Client: The target is a UDP-glycosyltransferase domain-containing protein from Phaseoleae, with this sequence: MEQRSLHVVALPFPAEGHIKPMFNLAKLLRHKGHKITFVNTQHAHNRLQQSTDLPSFDTGFRFTFVADGLPHDVPPNNFSVILSSTSRSKVAEEFLEMLRSFVENPSQWGPPSCVVVDGMMSTIAMDAAEELGVPVIVFRTYSATATWVTIHVSKVIQEGVMKMQDPG

The starting design is a 65-residue minibinder: MTEKEKYIEQLEEFIEELAKGGDEKYLERFQVVYDELKKATDPKDRYFLITVGNELILIYKASRQ

Predicted starting complex, target first:
Amino acid sequence: MEQRSLHVVALPFPAEGHIKPMFNLAKLLRHKGHKITFVNTQHAHNRLQQSTDLPSFDTGFRFTFVADGLPHDVPPNNFSVILSSTSRSKVAEEFLEMLRSFVENPSQWGPPSCVVVDGMMSTIAMDAAEELGVPVIVFRTYSATATWVTIHVSKVIQEGVMKMQDPG
Amino acid sequence: MTEKEKYIEQLEEFIEELAKGGDEKYLERFQVVYDELKKATDPKDRYFLITVGNELILIYKASRQ
Repeated sequence: MEQRSLHVVALPFPAEGHIKPMFNLAKLLRHKGHKITFVNTQHAHNRLQQSTDLPSFDTGFRFTFVADGLPHDVPPNNFSVILSSTSRSKVAEEFLEMLRSFVENPSQWGPPSCVVVDGMMSTIAMDAAEELGVPVIVFRTYSATATWVTIHVSKVIQEGVMKMQDPG
Repeated sequence: MTEKEKYIEQLEEFIEELAKGGDEKYLERFQVVYDELKKATDPKDRYFLITVGNELILIYKASRQ
């Protein structure tokens, strides 16, 4: 039985300690043959590009970002600034607009099959996905069962998303 | 008492216990959630902040194992 290639949109919480586990999950999903759009906030994206080996020559994995409404000189791991009413509202708005564009103008990877989101960002993803009919899988990066969650997310994407793609 | 007021009271008690235990790594983060939640008037903002607070509790509990 041949596995279907899915388009997965990954949304981490934009803080150190949350981005790396989500990135590792995204790499595992990519290894399984899925296409990955990895979404950071602007400031988190800039820091990732400066300090990490990004996948090279992988046409099935792309990074993108949403504006976060923060001044350019704000440290990317400042928890209070990330949670400010300005930043959280801007990120929510930008993510909805981004996901809408993926649904309405899909690339060669097709429309998003699902969003995999950090638990701390789950309401942003759920609000956007509910409006657009995209399934959401919540990923928690900090439990002793992180490996267990990783395995189950793979299975749910392959089985559950195929069921939810009917008429869509 | 509203659901927000109930949660804020529980969070305040939790923060006080953290301060007694000297868990300063997490104290600052919980304080931010508390401060933002007290300011929030929009139901979606409150839901988001409560979700973040609950996730932080899970992170804190996992770190103590």

Where do they meet?

Consultant: The binder's second helix lies against target Phe79 and Ser80. Its third covers a hydrophobic patch of target Leu83, Met120 and Ile124, bordered by Arg88, Thr123, Arg140 and Tyr142. No binder here has been made or tested; all structures and binding effects are predictions. Each step is compared with the reference, the best design so far, and its mutations are kept only if it ranks better.

Client: What happens with V52Y and L58F?

Consultant: The pair ranks worse. Binder Val52 normally rests on target Leu83 and Met120, and binder Leu58 on target Arg140 and Tyr142. Either aromatic ring may be too bulky, but the variant has no reliable placement to examine.

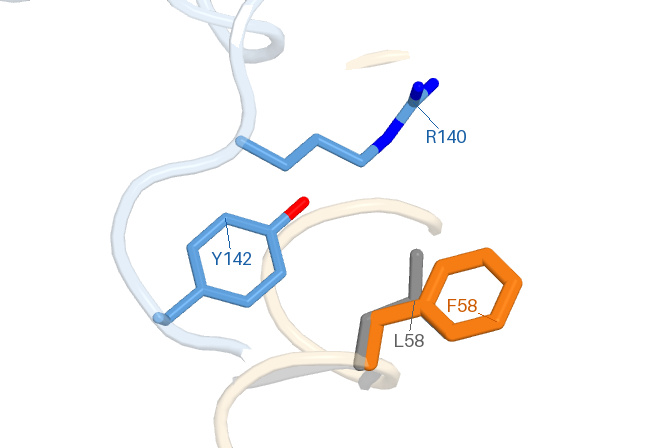
L58F overlaid on the reference pose near target Arg140 and Tyr142, with the old side chain gray, the new one orange and target residues blue. In every panel, a dashed line is a polar contact in that particular model; only those that persist from model to model count as bonds in the text.

Client: And F48H with I59W?

Consultant: This variant underperforms in silico, and its position on the target is uncertain. Binder Phe48 lies against target Leu83, Arg88 and Ile124, where a smaller, polar histidine may fit poorly. Tryptophan also adds bulk where binder Ile59 meets target Tyr142.

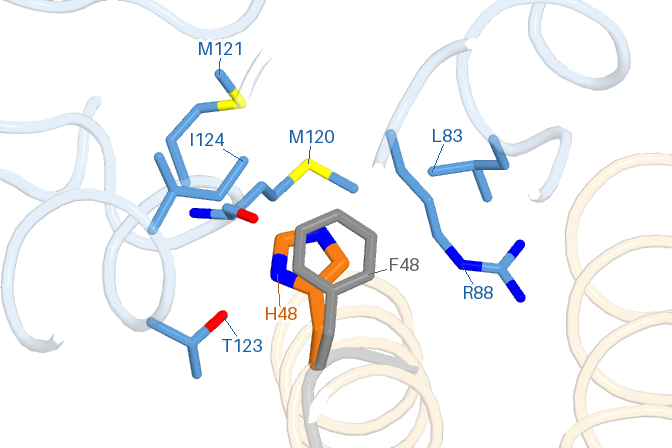
F48H overlaid on the reference pose near target Leu83, Arg88 and Ile124.

Client: What about A40S, in a loop?

Consultant: It is predicted to be harmless, with no gain. Binder Ala40 only grazes target Arg88, and serine makes no lasting contact. Binder Leu56 also leaves target Phe79, at no evident cost.

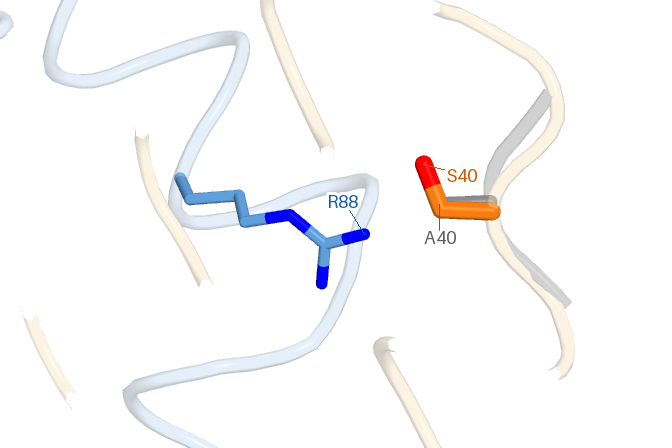
A40S beside target Arg88.

Client: How does R29F fare?

Consultant: It is predicted to bind more tightly and becomes the reference. Both side chains, on the second helix, lie against target Phe79, but an aromatic ring probably suits that nonpolar neighbor better than a flexible, charged arginine. The binder also shifts, and its Asp45 gains packing and a hydrogen bond with target Ser85.

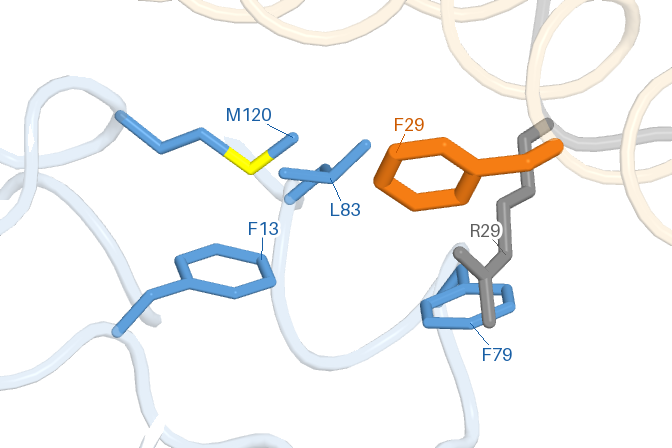
R29F with target Phe13, Phe79, Leu83 and Met120.

Client: What do F48Y and L49Y do?

Consultant: Together they rank worse. Binder Tyr49 packs against target Leu83, which leucine only brushed, and hydrogen-bonds to the backbone of Leu83 and Ser85. But the binder moves: its Tyr48 keeps target Arg88 while losing Leu83 and Ile124, and its Asp45 stops packing against target Ser85 and Arg88. The new bonds apparently cannot repay the lost packing.

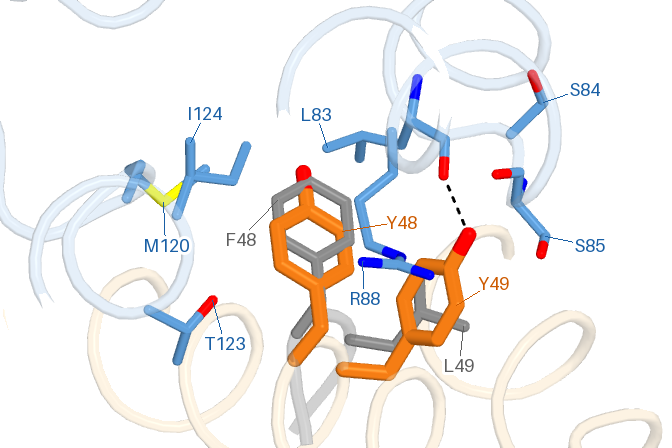
F48Y and L49Y with target Leu83, Ser85, Arg88 and Ile124.

Client: What about E36R?

Consultant: It is predicted to bind much more weakly, with no dependable pose. In the reference, binder Glu36 only skims target Ser80, Leu83 and Ser84. Arginine may be too long here, or repelled by target Arg88, which formed a salt bridge with Glu36 in the starting design.

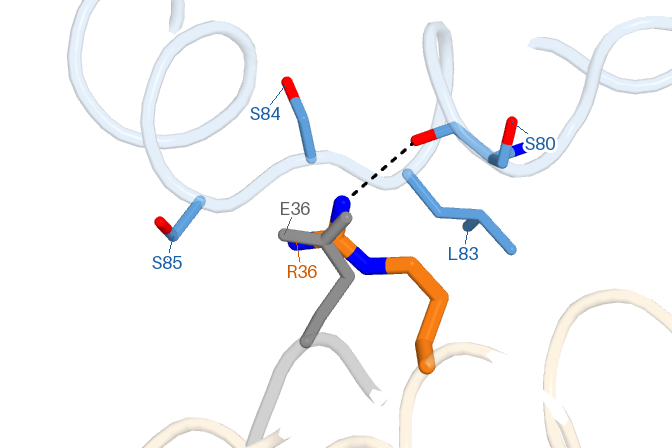
E36R with target Ser80, Leu83, Ser84 and Ser85.

Client: And F29V with L49N?

Consultant: They rank far worse, and the docking becomes uncertain. Valine removes the binder ring that meets target Phe79, while asparagine puts a polar group where binder Leu49 brushes target Leu83. Both reduce nonpolar surface, so either could be responsible.

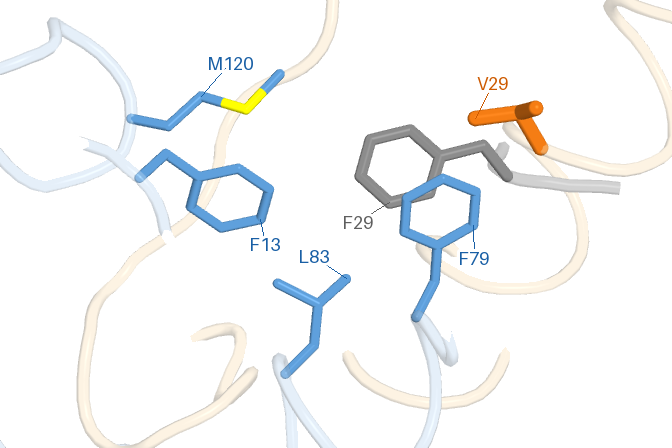
F29V overlaid on the reference pose near target Phe79, Leu83 and Met120.

Client: How about V33I and K44M?

Consultant: The pair is predicted to be very harmful, leaving no trustworthy pose. Binder Val33 is only just in reach of target Leu83, as is binder Lys44 of target Arg88 and Asp127. Isoleucine adds bulk and methionine removes a charge, but such faint contacts don't explain so large a drop.

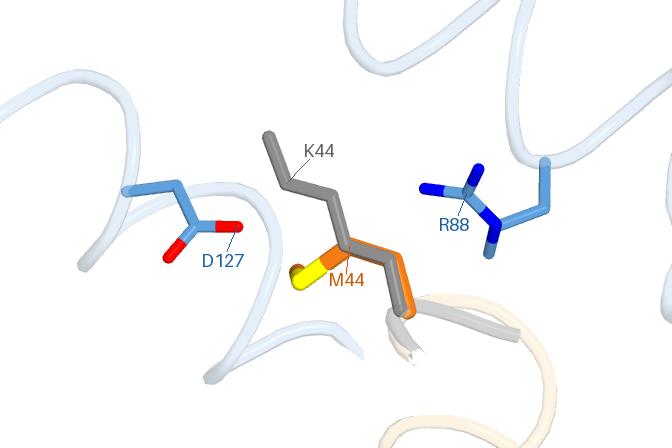
K44M overlaid on the reference pose near target Arg88 and Asp127.

Client: What comes of V32A and Y47R?

Consultant: This variant outperforms by a wide margin in silico and is the new reference. Binder Tyr47 only grazed target Thr123; arginine packs against it and forms a salt bridge with target Asp127. Binder Ala32 keeps target Phe79 but gives up Ser80. As the binder resettles, its Glu36 packs against target Leu83 and its Glu55 hydrogen-bonds to target Tyr142. The charge pairing is a plausible cause, though the smaller alanine may also help seat the second helix.

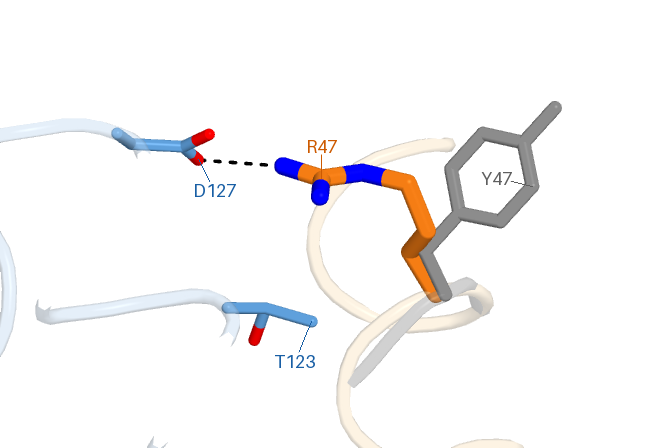
Y47R with target Thr123 and Asp127.

Client: Does N54S matter?

Consultant: It ranks about the same, so the reference stands. Neither asparagine nor serine at this third-helix position holds a contact with the target. The hydrogen bond from binder Glu55 to target Tyr142 disappears, suggesting it is not essential.

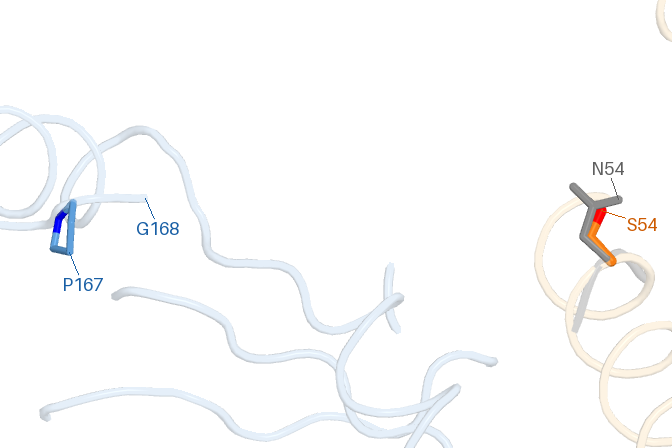
N54S with target Pro167 and Gly168.

Client: What about F48M and V52T?

Consultant: Predicted binding is far weaker, and no convincing pose emerges. Methionine replaces the flat binder ring against target Leu83, Arg88 and Ile124 with a flexible chain. Threonine resembles valine in shape but brings a hydroxyl to target Leu83 and Met120. Both could loosen the hydrophobic center.

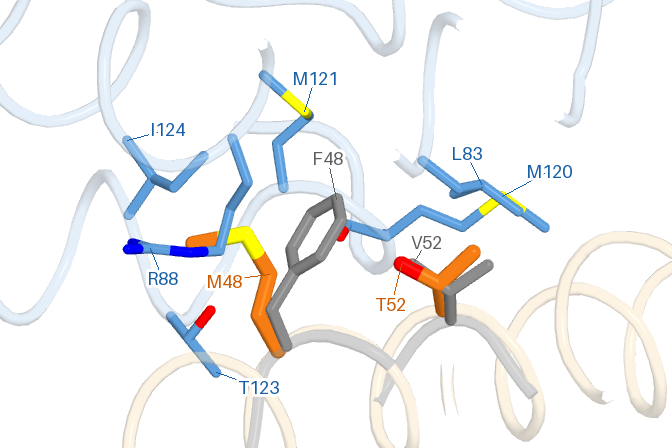
F48M and V52T overlaid on the reference pose near target Leu83, Arg88, Met120 and Ile124.

Client: And K25I with T51A?

Consultant: They underperform in silico. Binder position 25 stays clear of the target either way. Binder Thr51 packs against target Thr123, whereas the shorter alanine only skims Ser122 and Thr123. The pose moves, and binder Glu55 loses its hydrogen bond to target Tyr142. Thinner packing is a likely cause, though the mutations are not separated.

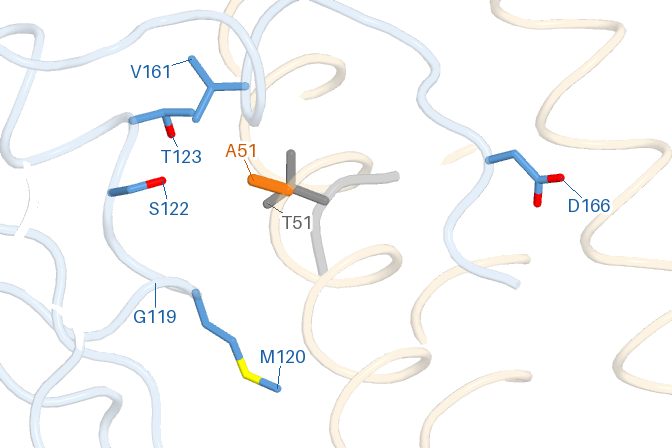
T51A with target Ser122 and Thr123.

Client: How do E36R and F48M behave together?

Consultant: They rank far worse, without a credible placement. Binder Glu36 now rests on target Leu83, as does binder Phe48. E36R was already very harmful alone in the predictions, so this step says little about methionine.

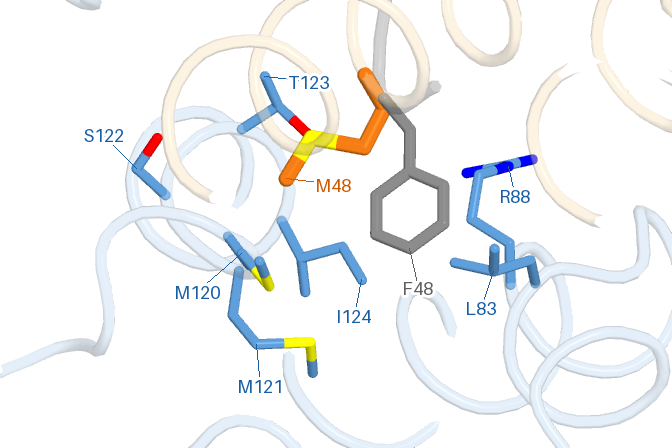
F48M overlaid on the reference pose near target Leu83, Arg88 and Ile124.

Client: What about F48Y with L56I?

Consultant: The variant is predicted to bind more weakly. Binder Tyr48 retains target Leu83, Arg88 and Ile124, and binder Ile56 retains target Met120, so the contacts don't explain it. A hydroxyl in nonpolar surroundings could be costly, as could a β-branched residue in a helix.

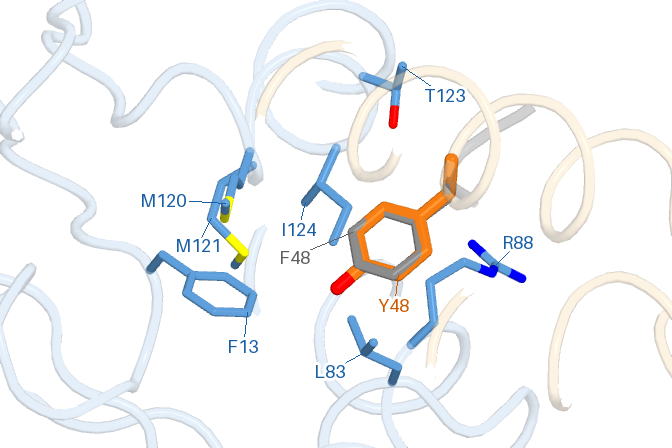
F48Y near target Leu83, Arg88 and Ile124, with the old binder overlaid on the new pose.

Client: What do Q10K and E36N give?

Consultant: They are predicted to be helpful, and both enter the reference. Binder position 10, on the first helix, engages nothing on the target before or after. Binder Asn36 keeps glutamate's packing against target Leu83 and adds a hydrogen bond to the backbone of target Ser80, while binder Ala32 gains contact with Ser80. A short, neutral amide seems well suited to this spot, although it is not tried alone.

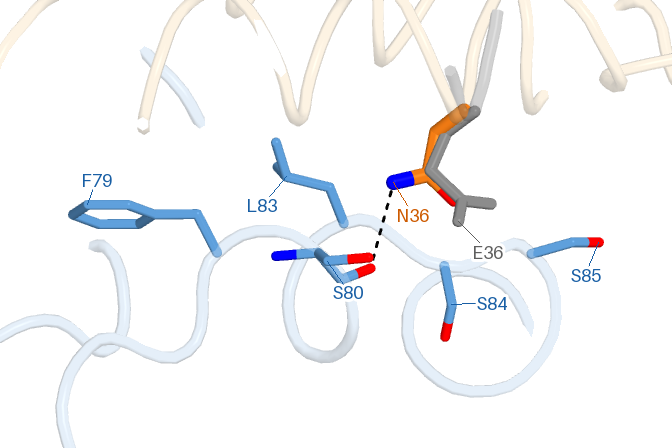
E36N with target Ser80, Leu83 and Ser84.

Client: And G21R with I59E?

Consultant: This pair ranks better and becomes the reference. Neither glycine nor arginine at binder position 21 has a stable target contact. Binder Glu59 packs against target Tyr142, as isoleucine did, and its carboxylate adds a hydrogen bond to target His18. That bond may account for the gain, but arginine could also stabilize the first helix.

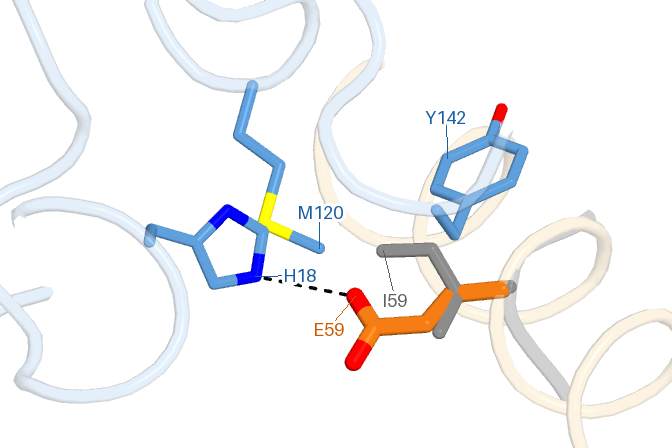
I59E with target His18, Met120 and Tyr142.

Client: What about E12Q and L58M?

Consultant: They are predicted to be neutral and are not kept. Binder position 12 stays off the interface, and binder Met58 lies against target Tyr142 as leucine does, apparently an even hydrophobic exchange.

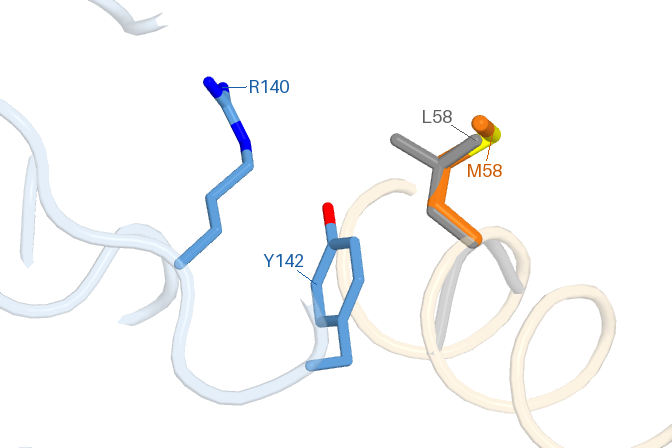
L58M with target Arg140 and Tyr142.

Client: Which design is best overall?

Consultant: The one carrying Q10K, G21R, R29F, V32A, E36N, Y47R and I59E. It ranks far better than the start, and its interface is predicted with confidence. Its sequence is: MTEKEKYIEKLEEFIEELAKRGDEKYLEFFQAVYDNLKKATDPKDRRFLITVGNELILEYKASRQ

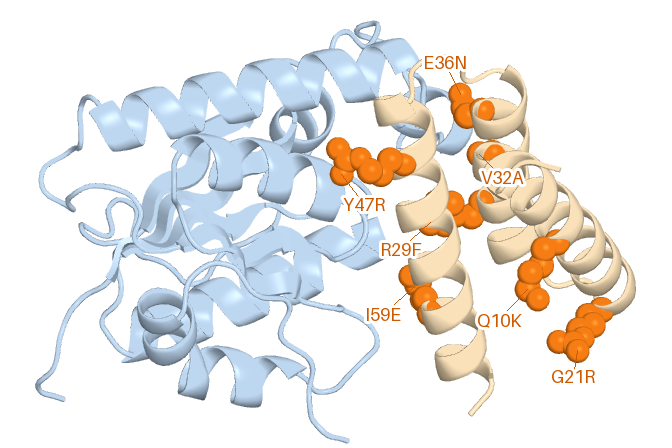
The final complex, with the target pale blue, the binder pale orange and side chains that differ from the start as orange spheres.

Client: So what does this target want from a binder?

Consultant: The predictions favor a hydrophobic center with matched polar edges. In the center, binder Phe29 covers target Phe13, Phe79, Leu83 and Met120, binder Phe48 meets target Leu83, Arg88 and Ile124, and the aliphatic binder Val52 and Leu56 rest on target Met120. Alanine suffices at binder position 32, Thr51 fills the space by target Thr123, and position 58 accepts leucine or methionine.

At the edges, they favor binder Asn36 for the backbone of target Ser80, binder Arg47 for target Asp127, and binder Glu59 for target His18. Acidic binder residues complement the target's arginines: Asp42 and Asp45 pair with Arg88, and Glu55 with Arg140.

They disfavor arginine at binder position 36 and, more tentatively, replacing Phe48, making position 52 bulky or polar, or shrinking positions 29 and 51. Those tentative warnings all come from paired mutations. Among the gains, only R29F is established on its own in silico.